The target is bacterial translation initiation factor IF-3.

Target sequence: MEKDTKVMVNRKIRAKEVRLISETGEQLGILSLDKAIEMAEERGLDLVEVAPAATPPVCKIMDYGKYKYQQHKRAQESKKHQKVIHIKEIKLRPKTEEHDFQFKKEHVRKFLLDGNKVKVTVVFRGREMTHFEIGEELLNRMAKEVEGEGLIEQPPKKEGRNMTLLLVAKNHGQRKEKPKKEGLEDAKGQNE

Starting minibinder sequence: PSLMDDIIMLLAMMGNLRAMRRVIRRSIRRIAAEPDPRLRRRHAMVLMEIIHFILVFEEGLPQ

Predicted starting complex, target first:
């Protein structure tokens, strides 16, 4: 979510009045902040601002510790799926020999399987710079030969004396099925 | 019932996915039909905030 930081609770809530929702979801009406906090304390719970954009803000009586734990847990799961992605660079020459091409292709494949982006660069020198089409063909071949593991993020593009292709991992085949979600029936009724 | 009341009623329907989906769809239509762009934006923001809360909280509830 956009700024995801400021869930206001109890006396941190700035509004003078709030629309109060009970712990069971019942609307209790518009009350002063002090009264809403008092009602939450009587229940041994917290007052949480669930919809700050409303006027007055919507607040709910609930166990904030439980909510904060779940919010933290979701953020950690998102970070796991959003692993740190490194960009690995592999360099070729326009006249790369077949065995060297295959060797470097295997490195590209491995980096993609590890979840990285791969920048494949053809470096031109001297009169090779008059034949950029050879580099383009080489890069397109690389992309084709690893299409099972990666997708083109940026097609071959001339950058000074270089031509670069950027590949991104398809990023599947990791852990089968996150066990926790299966236990939650995240689907539902999983889907509807 | 006002549009805000419909959106807030989602907080009472947690666990009833069919009822929630119905109310969400209705709320989206009512928001789209609102001629005042300030009200339209505000109701959309509130709907999004409440849906996000339910998704976080619902995953934490016992099954």
């Amino acid at each position: 979510m956009e700024k995801d930081t400021k869930v206001m609770v109890n006396r941190k809530i700035r509004a003078k009045e709030v629309r109060l929702i009970s712990e069971t979801g019942e609307q209790l009406g518009i009350l002063s902040l002090d009264k809403a906090i008092e009602m939450a304390e009587e229940r041994g719970l917290d007052l949480v601002e669930v919809a700050p954009a409303a006027t007055p803000p919507v607040c709910k009586i609930m166990d904030y510790g439980k909510y904060k734990y779940q919010q933290h847990k979701r953020a950690q799961e998102s970070k796991k799926h959003q692993k740190v992605i490194h960009i690995k660079e592999i360099k070729l020459r326009p006249k790369t020999e077949e065995h060297d091409f295959q060797f470097k292709k295997e490195h590209v494949r491995k980096f993609l399987l590890d979840g990285n982006k791969v920048k494949v660069t053809v470096v031109f020198r001297g009169r090779e710079m008059t034949h950029f089409e050879i580099g383009e063909e080489l890069l397109n071949r690389m992309a084709k030969e690893v299409e099972g593991e990666g997708l083109i993020e940026q097609p071959p593009k001339k950058e000074g004396r270089n031509m670069t292709l950027l590949l991104v991992a398809k990023n599947h085949g990791q852990r089968k099925e996150k066990p926790k979600k299966e236990g939650l029936e995240d689907a539902k009724g999983q889907n509807e | 019932p006002s549009l805000m009341d419909d959106i807030i009623m989602l907080l009472a329907m947690m666990g009833n996915l069919r009822a929630m989906r119905r109310v969400i769809r209705r709320s989206i239509r009512r928001i789209a039909a609102e001629p005042d762009p300030r009200l339209r934006r505000r109701h959309a923001m509130v709907l999004m905030e409440i849906i996000h809360f339910i998704l976080v909280f619902e995953e934490g509830l016992p099954q």

All structures and binding effects described here come from computational prediction, not from measurement.

The first step makes the replacements A12->L/V56->I in the binder. A12, in helix 1, lies against target G25, while V56, in helix 3, sits among target Y67, Q70, Q71 and R74. The pair is predicted to impair binding, so the starting design remains the parent, the design that each step builds on and is compared with. L12 only grazes G25, I56 finds no steady partner, and binder L11 loses target I21. The new side chains may fit poorly, though either could be responsible.

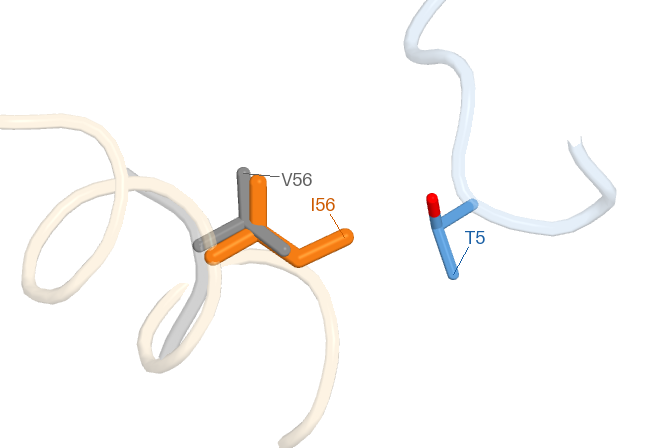
V56->I near target T5, with the old binder laid onto the new pose, the old side chain gray, the new one orange and the target blue. In every panel, a dashed line is a polar contact in that particular model; the text counts only contacts that most of the models share.

Next comes D5->L/L11->F in helix 1, where D5 forms a salt bridge with target R19 and L11 touches target I21. Predicted affinity is about the same, and neither replacement is kept. L5 just brushes target R19 and Q27, whereas F11 reaches I21, G25, V50 and K60. The ring's wider packing may offset the lost salt bridge, or both changes may matter little.

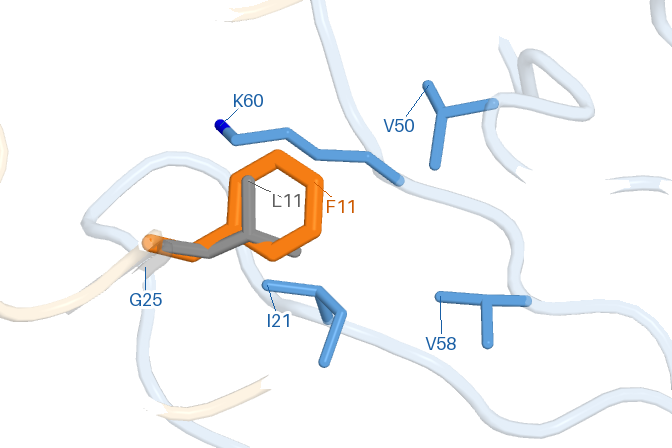
L11->F with target I21, G25, V50, V58 and K60.

L17->I/L55->F changes a helix 2 leucine with no steady target contact and a helix 3 leucine that skims target R74. The model finds this tolerated, without gain, and the parent stays. I17 remains off the interface and F55 leans on R74, but the pose shifts: binder V56 loses target Q70, and binder E59 loses its salt bridge to R74. The contacts gained and lost may roughly cancel.

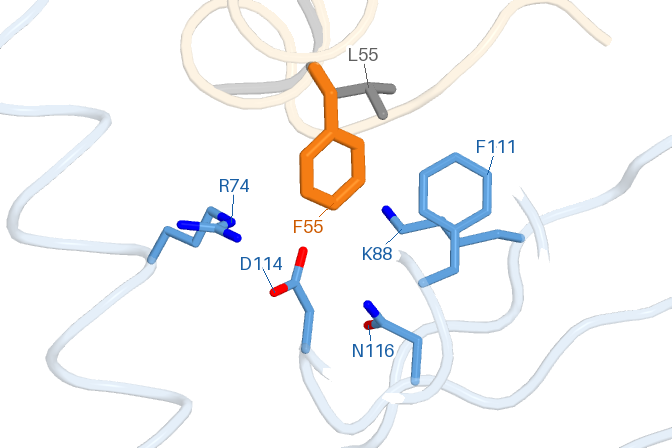
L55->F, old binder overlaid on the new pose, with target R74, K88, F111, D114 and N116.

L17->K/E59->G alters the same helix 2 position along with binder loop residue E59, which pairs with target R74 but also lies near the like-charged target E77. Predicted affinity increases, and both replacements are carried forward. K17 has no steady contact, and G59 hardly meets R74. Relief of repulsion from E77 may outweigh the salt bridge, and lysine may suit a position outside the interface, but this step cannot separate the two.

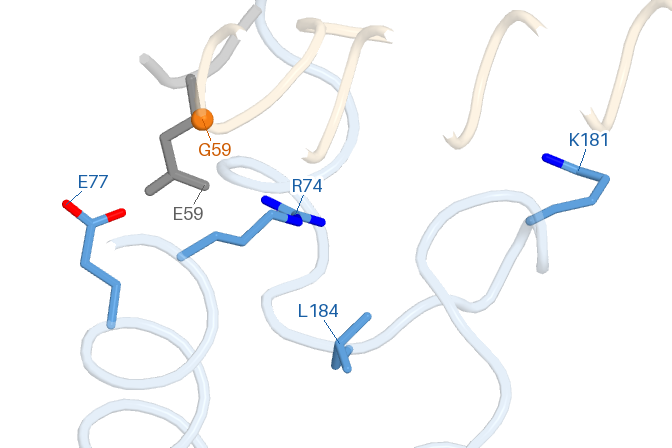
E59->G with target R74, E77, K181 and L184.

E49->L replaces a helix 3 glutamate that rests on target A51, P52 and A53 and hydrogen-bonds to the A53 backbone. By the model, the variant is far less likely to bind, and it is dropped. No reliable pose emerges, so new contacts cannot be assigned. A leucine side chain cannot form that hydrogen bond, which probably helps fix the helix against this target loop.

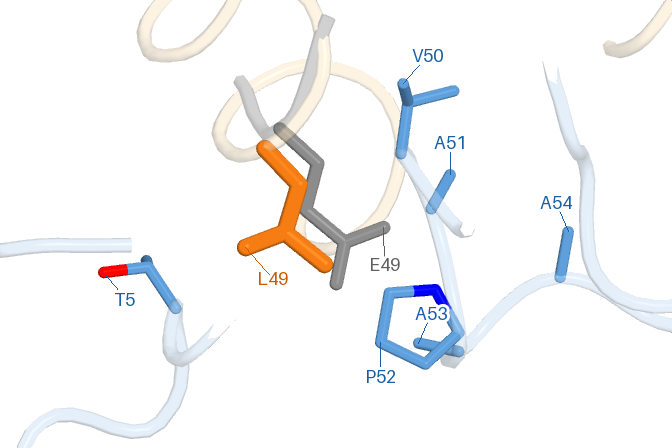
E49->L with target T5 and V50 through A54.

In L11->K/F53->Y, the old leucine touches target I21, and the old phenylalanine nestles among target V50, K60, M62 and Y67. The combination is predicted to be severely damaging, leaving the parent unchanged. The model cannot place this binder with confidence. Burying a charge at position 11 or a hydroxyl at position 53 could be costly in such largely nonpolar surroundings, though neither is isolated here.

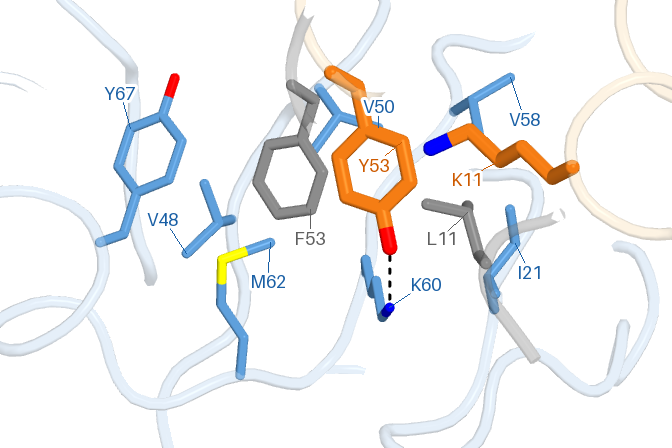
L11->K/F53->Y with target I21, V48, V50, V58, K60, M62 and Y67.

The following step is I8->L/H52->D. In helix 1, I8 contacts target R19, I21, Q27 and V58; in helix 3, H52 touches and hydrogen-bonds to target T5. Together the replacements are predicted to improve binding, and they enter the parent. L8 keeps R19, Q27 and V58 but loses I21, and D52 has no lasting target contact. The contacts do not explain this gain.

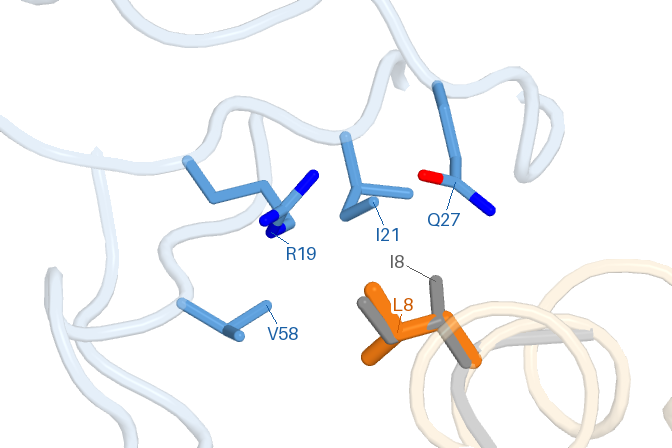
I8->L, old binder overlaid on the new pose, with target R19, I21, Q27 and V58.

E49->L/G59->M combines replacement of the glutamate bonded to the target A53 backbone with that of the glycine at the fringe of target R74. Predicted affinity decreases sharply, and the pair is discarded. There is no trustworthy pose to inspect. Since E49->L alone did similar harm, it is probably enough to account for the result, and M59 does not rescue it.

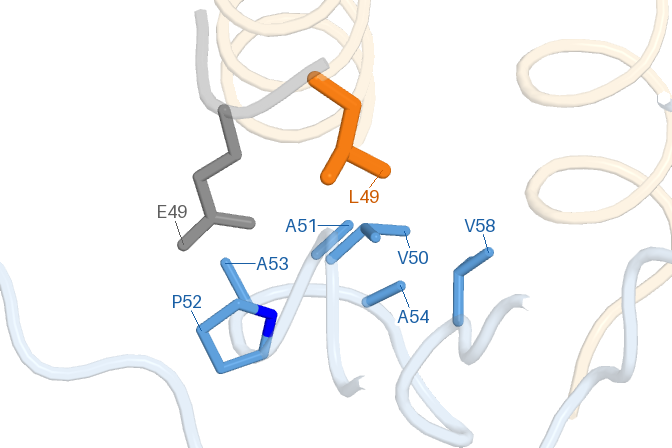
E49->L, variant overlaid on the earlier pose, with target V50 through A54 and V58.

With L55->E/F57->M, helix 3 exchanges a leucine that grazes target R74 and a phenylalanine lying on target M62, Y67 and Q70. This variant is more likely to bind, by the model, and becomes the parent. E55 makes a backbone hydrogen bond with R74, while M57 fits against target M62, K66 and Y67. Flexible methionine may follow this surface better than a rigid ring, and glutamate may suit the nearby arginine, but the credit cannot be divided.

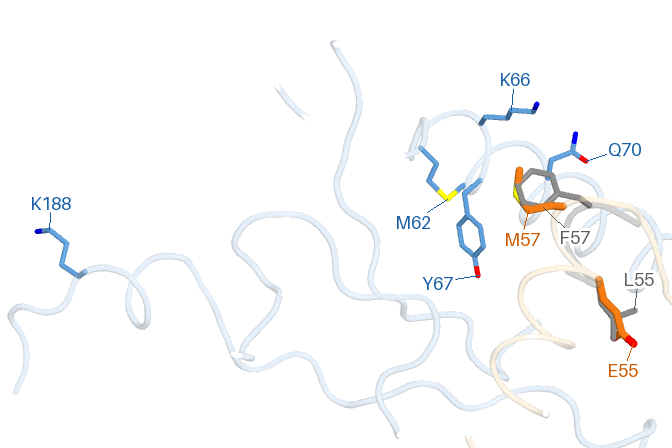
L55->E/F57->M with target M62, K66, Y67, Q70 and K188.

M45->Y acts on a helix 3 methionine that rests against target A53. It is predicted to impair binding and is not retained. Y45 makes only glancing contact with target A53, E106, R109 and L113. Elsewhere, binder M48 meets E106, and binder R41 forms a salt bridge with E106 while approaching the like-charged R109. Looser packing on A53, together with that repulsion, may outweigh the additions.

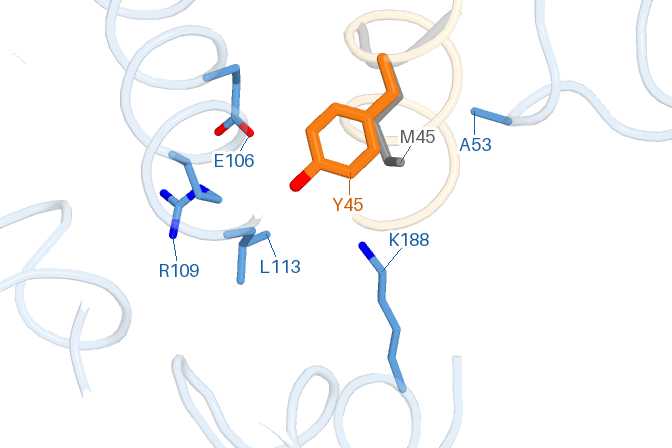
M45->Y, old binder overlaid on the new pose, with target A53, E106, R109, L113 and K188.

I28->R changes a helix 2 residue that has no steady contact with the target. Predicted affinity increases, so R28 joins the parent. The pose shifts, yet the arginine has no steady partner either, and the contacts offer no explanation. An indirect effect through the binder's surface charge or helix arrangement is possible.

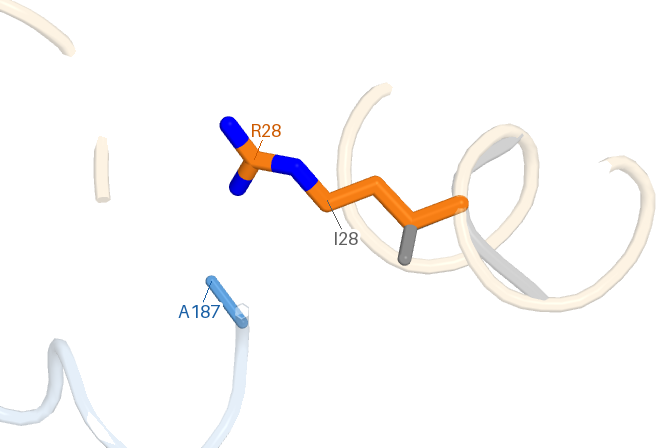
I28->R, old binder overlaid on the new pose, with target A187.

Before the step A12->S/M57->Y, the alanine touches target G25 and the methionine spans target M62, K66, Y67 and Q70. The model rates the variant less likely to bind, and it is set aside. S12 still meets G25, but the pose shifts, and both Y57 and binder V56 lose Q70, although binder E55 gains a salt bridge to target R74. A bulky ring may disturb the fit along the target helix, or serine may be too polar for its spot.

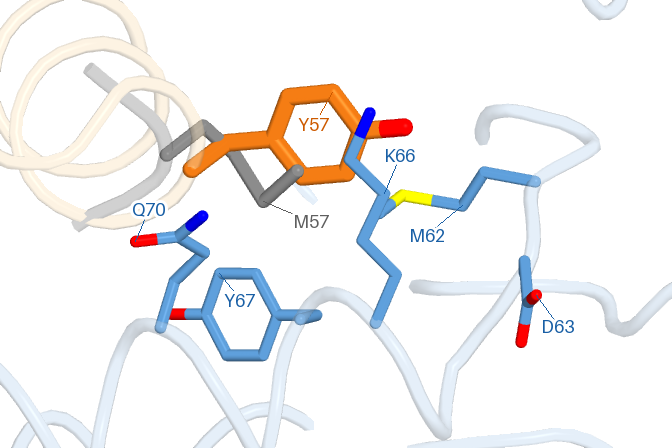
M57->Y with target M62, D63, K66, Y67 and Q70.

L11->H replaces only the helix 1 leucine lying on target I21. A large decrease in predicted affinity follows, and the parent keeps its leucine. H11 still touches I21, as binder L8 now does too, while binder A12 loses target G25. Such modest contact changes suggest that the trouble is histidine's polarity in a hydrophobic site. That would fit the earlier variants, in which phenylalanine was tolerated and lysine was part of a damaging pair.

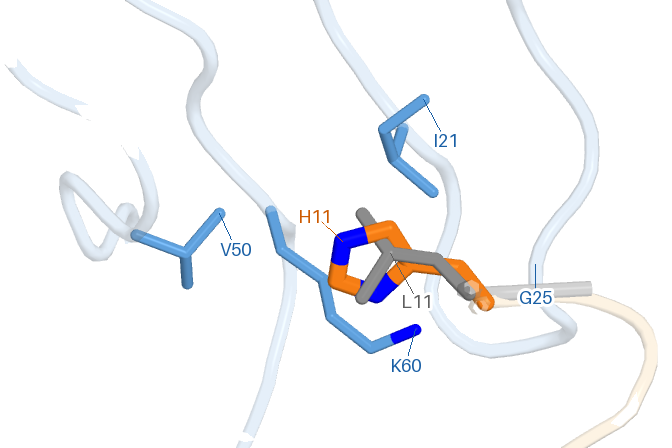
L11->H, old binder overlaid on the new pose, with target I21, G25, V50 and K60.

E49->Q puts an amide in place of the carboxylate on the residue that meets target A51, P52 and A53. Predicted binding is essentially unchanged, and E49 stays. Q49 preserves both the packing and the hydrogen bond to the A53 backbone. Set beside the leucine result, this suggests that the position needs hydrogen bonding more than negative charge.

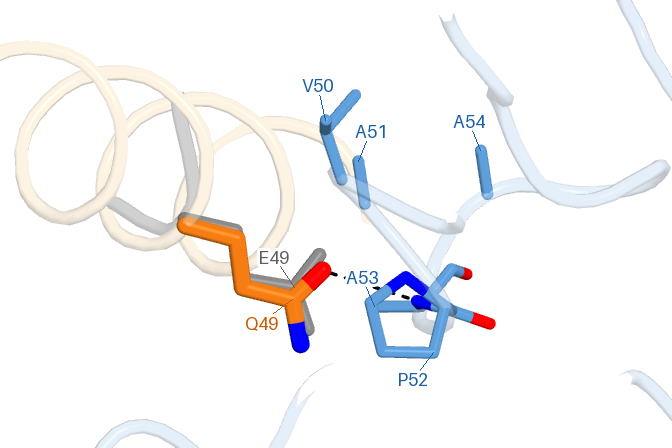
E49->Q with target V50 through A54.

In L11->F/E55->M, the leucine contacts target I21, and the glutamate, in the current parent, only skims target R74. The pair is predicted to be neutral and is not adopted. F11 again spreads over target I21, G25, V50 and K60, while M55 stays at the edge of R74. Binder M4, D5 and L8 gain contacts with target R19, Q27 and I21 respectively, but binder A12 loses G25. Position 11 seems to have room for a larger hydrophobe, though added contacts need not raise predicted affinity.

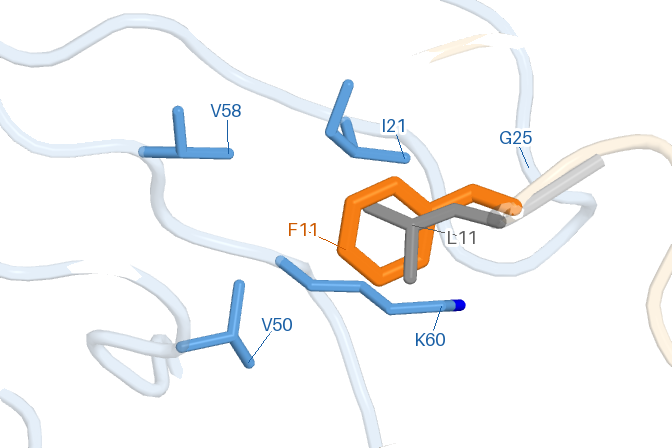
L11->F with target I21, G25, V50, V58 and K60.

The best design overall carries I8->L/L17->K/I28->R/H52->D/L55->E/F57->M/E59->G and is predicted to bind far better than the start.

Its sequence is: PSLMDDILMLLAMMGNKRAMRRVIRRSRRRIAAEPDPRLRRRHAMVLMEIIDFIEVMEGGLPQ

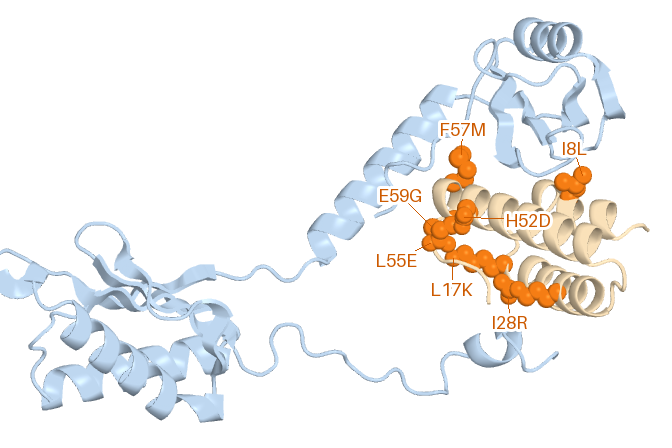
The final complex, with the target pale blue, the binder pale orange and side chains that differ from the start as orange spheres.

For this target, the predictions favor a mostly hydrophobic face on binder helices 1 and 3, with a polar anchor. On helix 1, L8 covers target R19, Q27 and V58, D5 hydrogen-bonds to Q27, and small A12 sits against target G25. Position 11 calls for a nonpolar side chain, leucine or phenylalanine, on target I21. On helix 3, M45, V46 and I50 pack around target A51, A53 and A54, and position 49 needs a side chain such as glutamate or glutamine to bond to the A53 backbone. Binder F53, V56 and M57 cover the patch around target M62, Y67 and Q70, although these positions were only changed in pairs.

At the margins, the favored designs have charged residues at binder positions 17, 28, 52 and 55, and glycine at 59, with only R28 tested alone. The predictions argue most clearly against a polar residue at 11, loss of the hydrogen bond at 49 and tyrosine at 45, and more tentatively against enlarging A12, isoleucine at 56, or tyrosine at 53 or 57.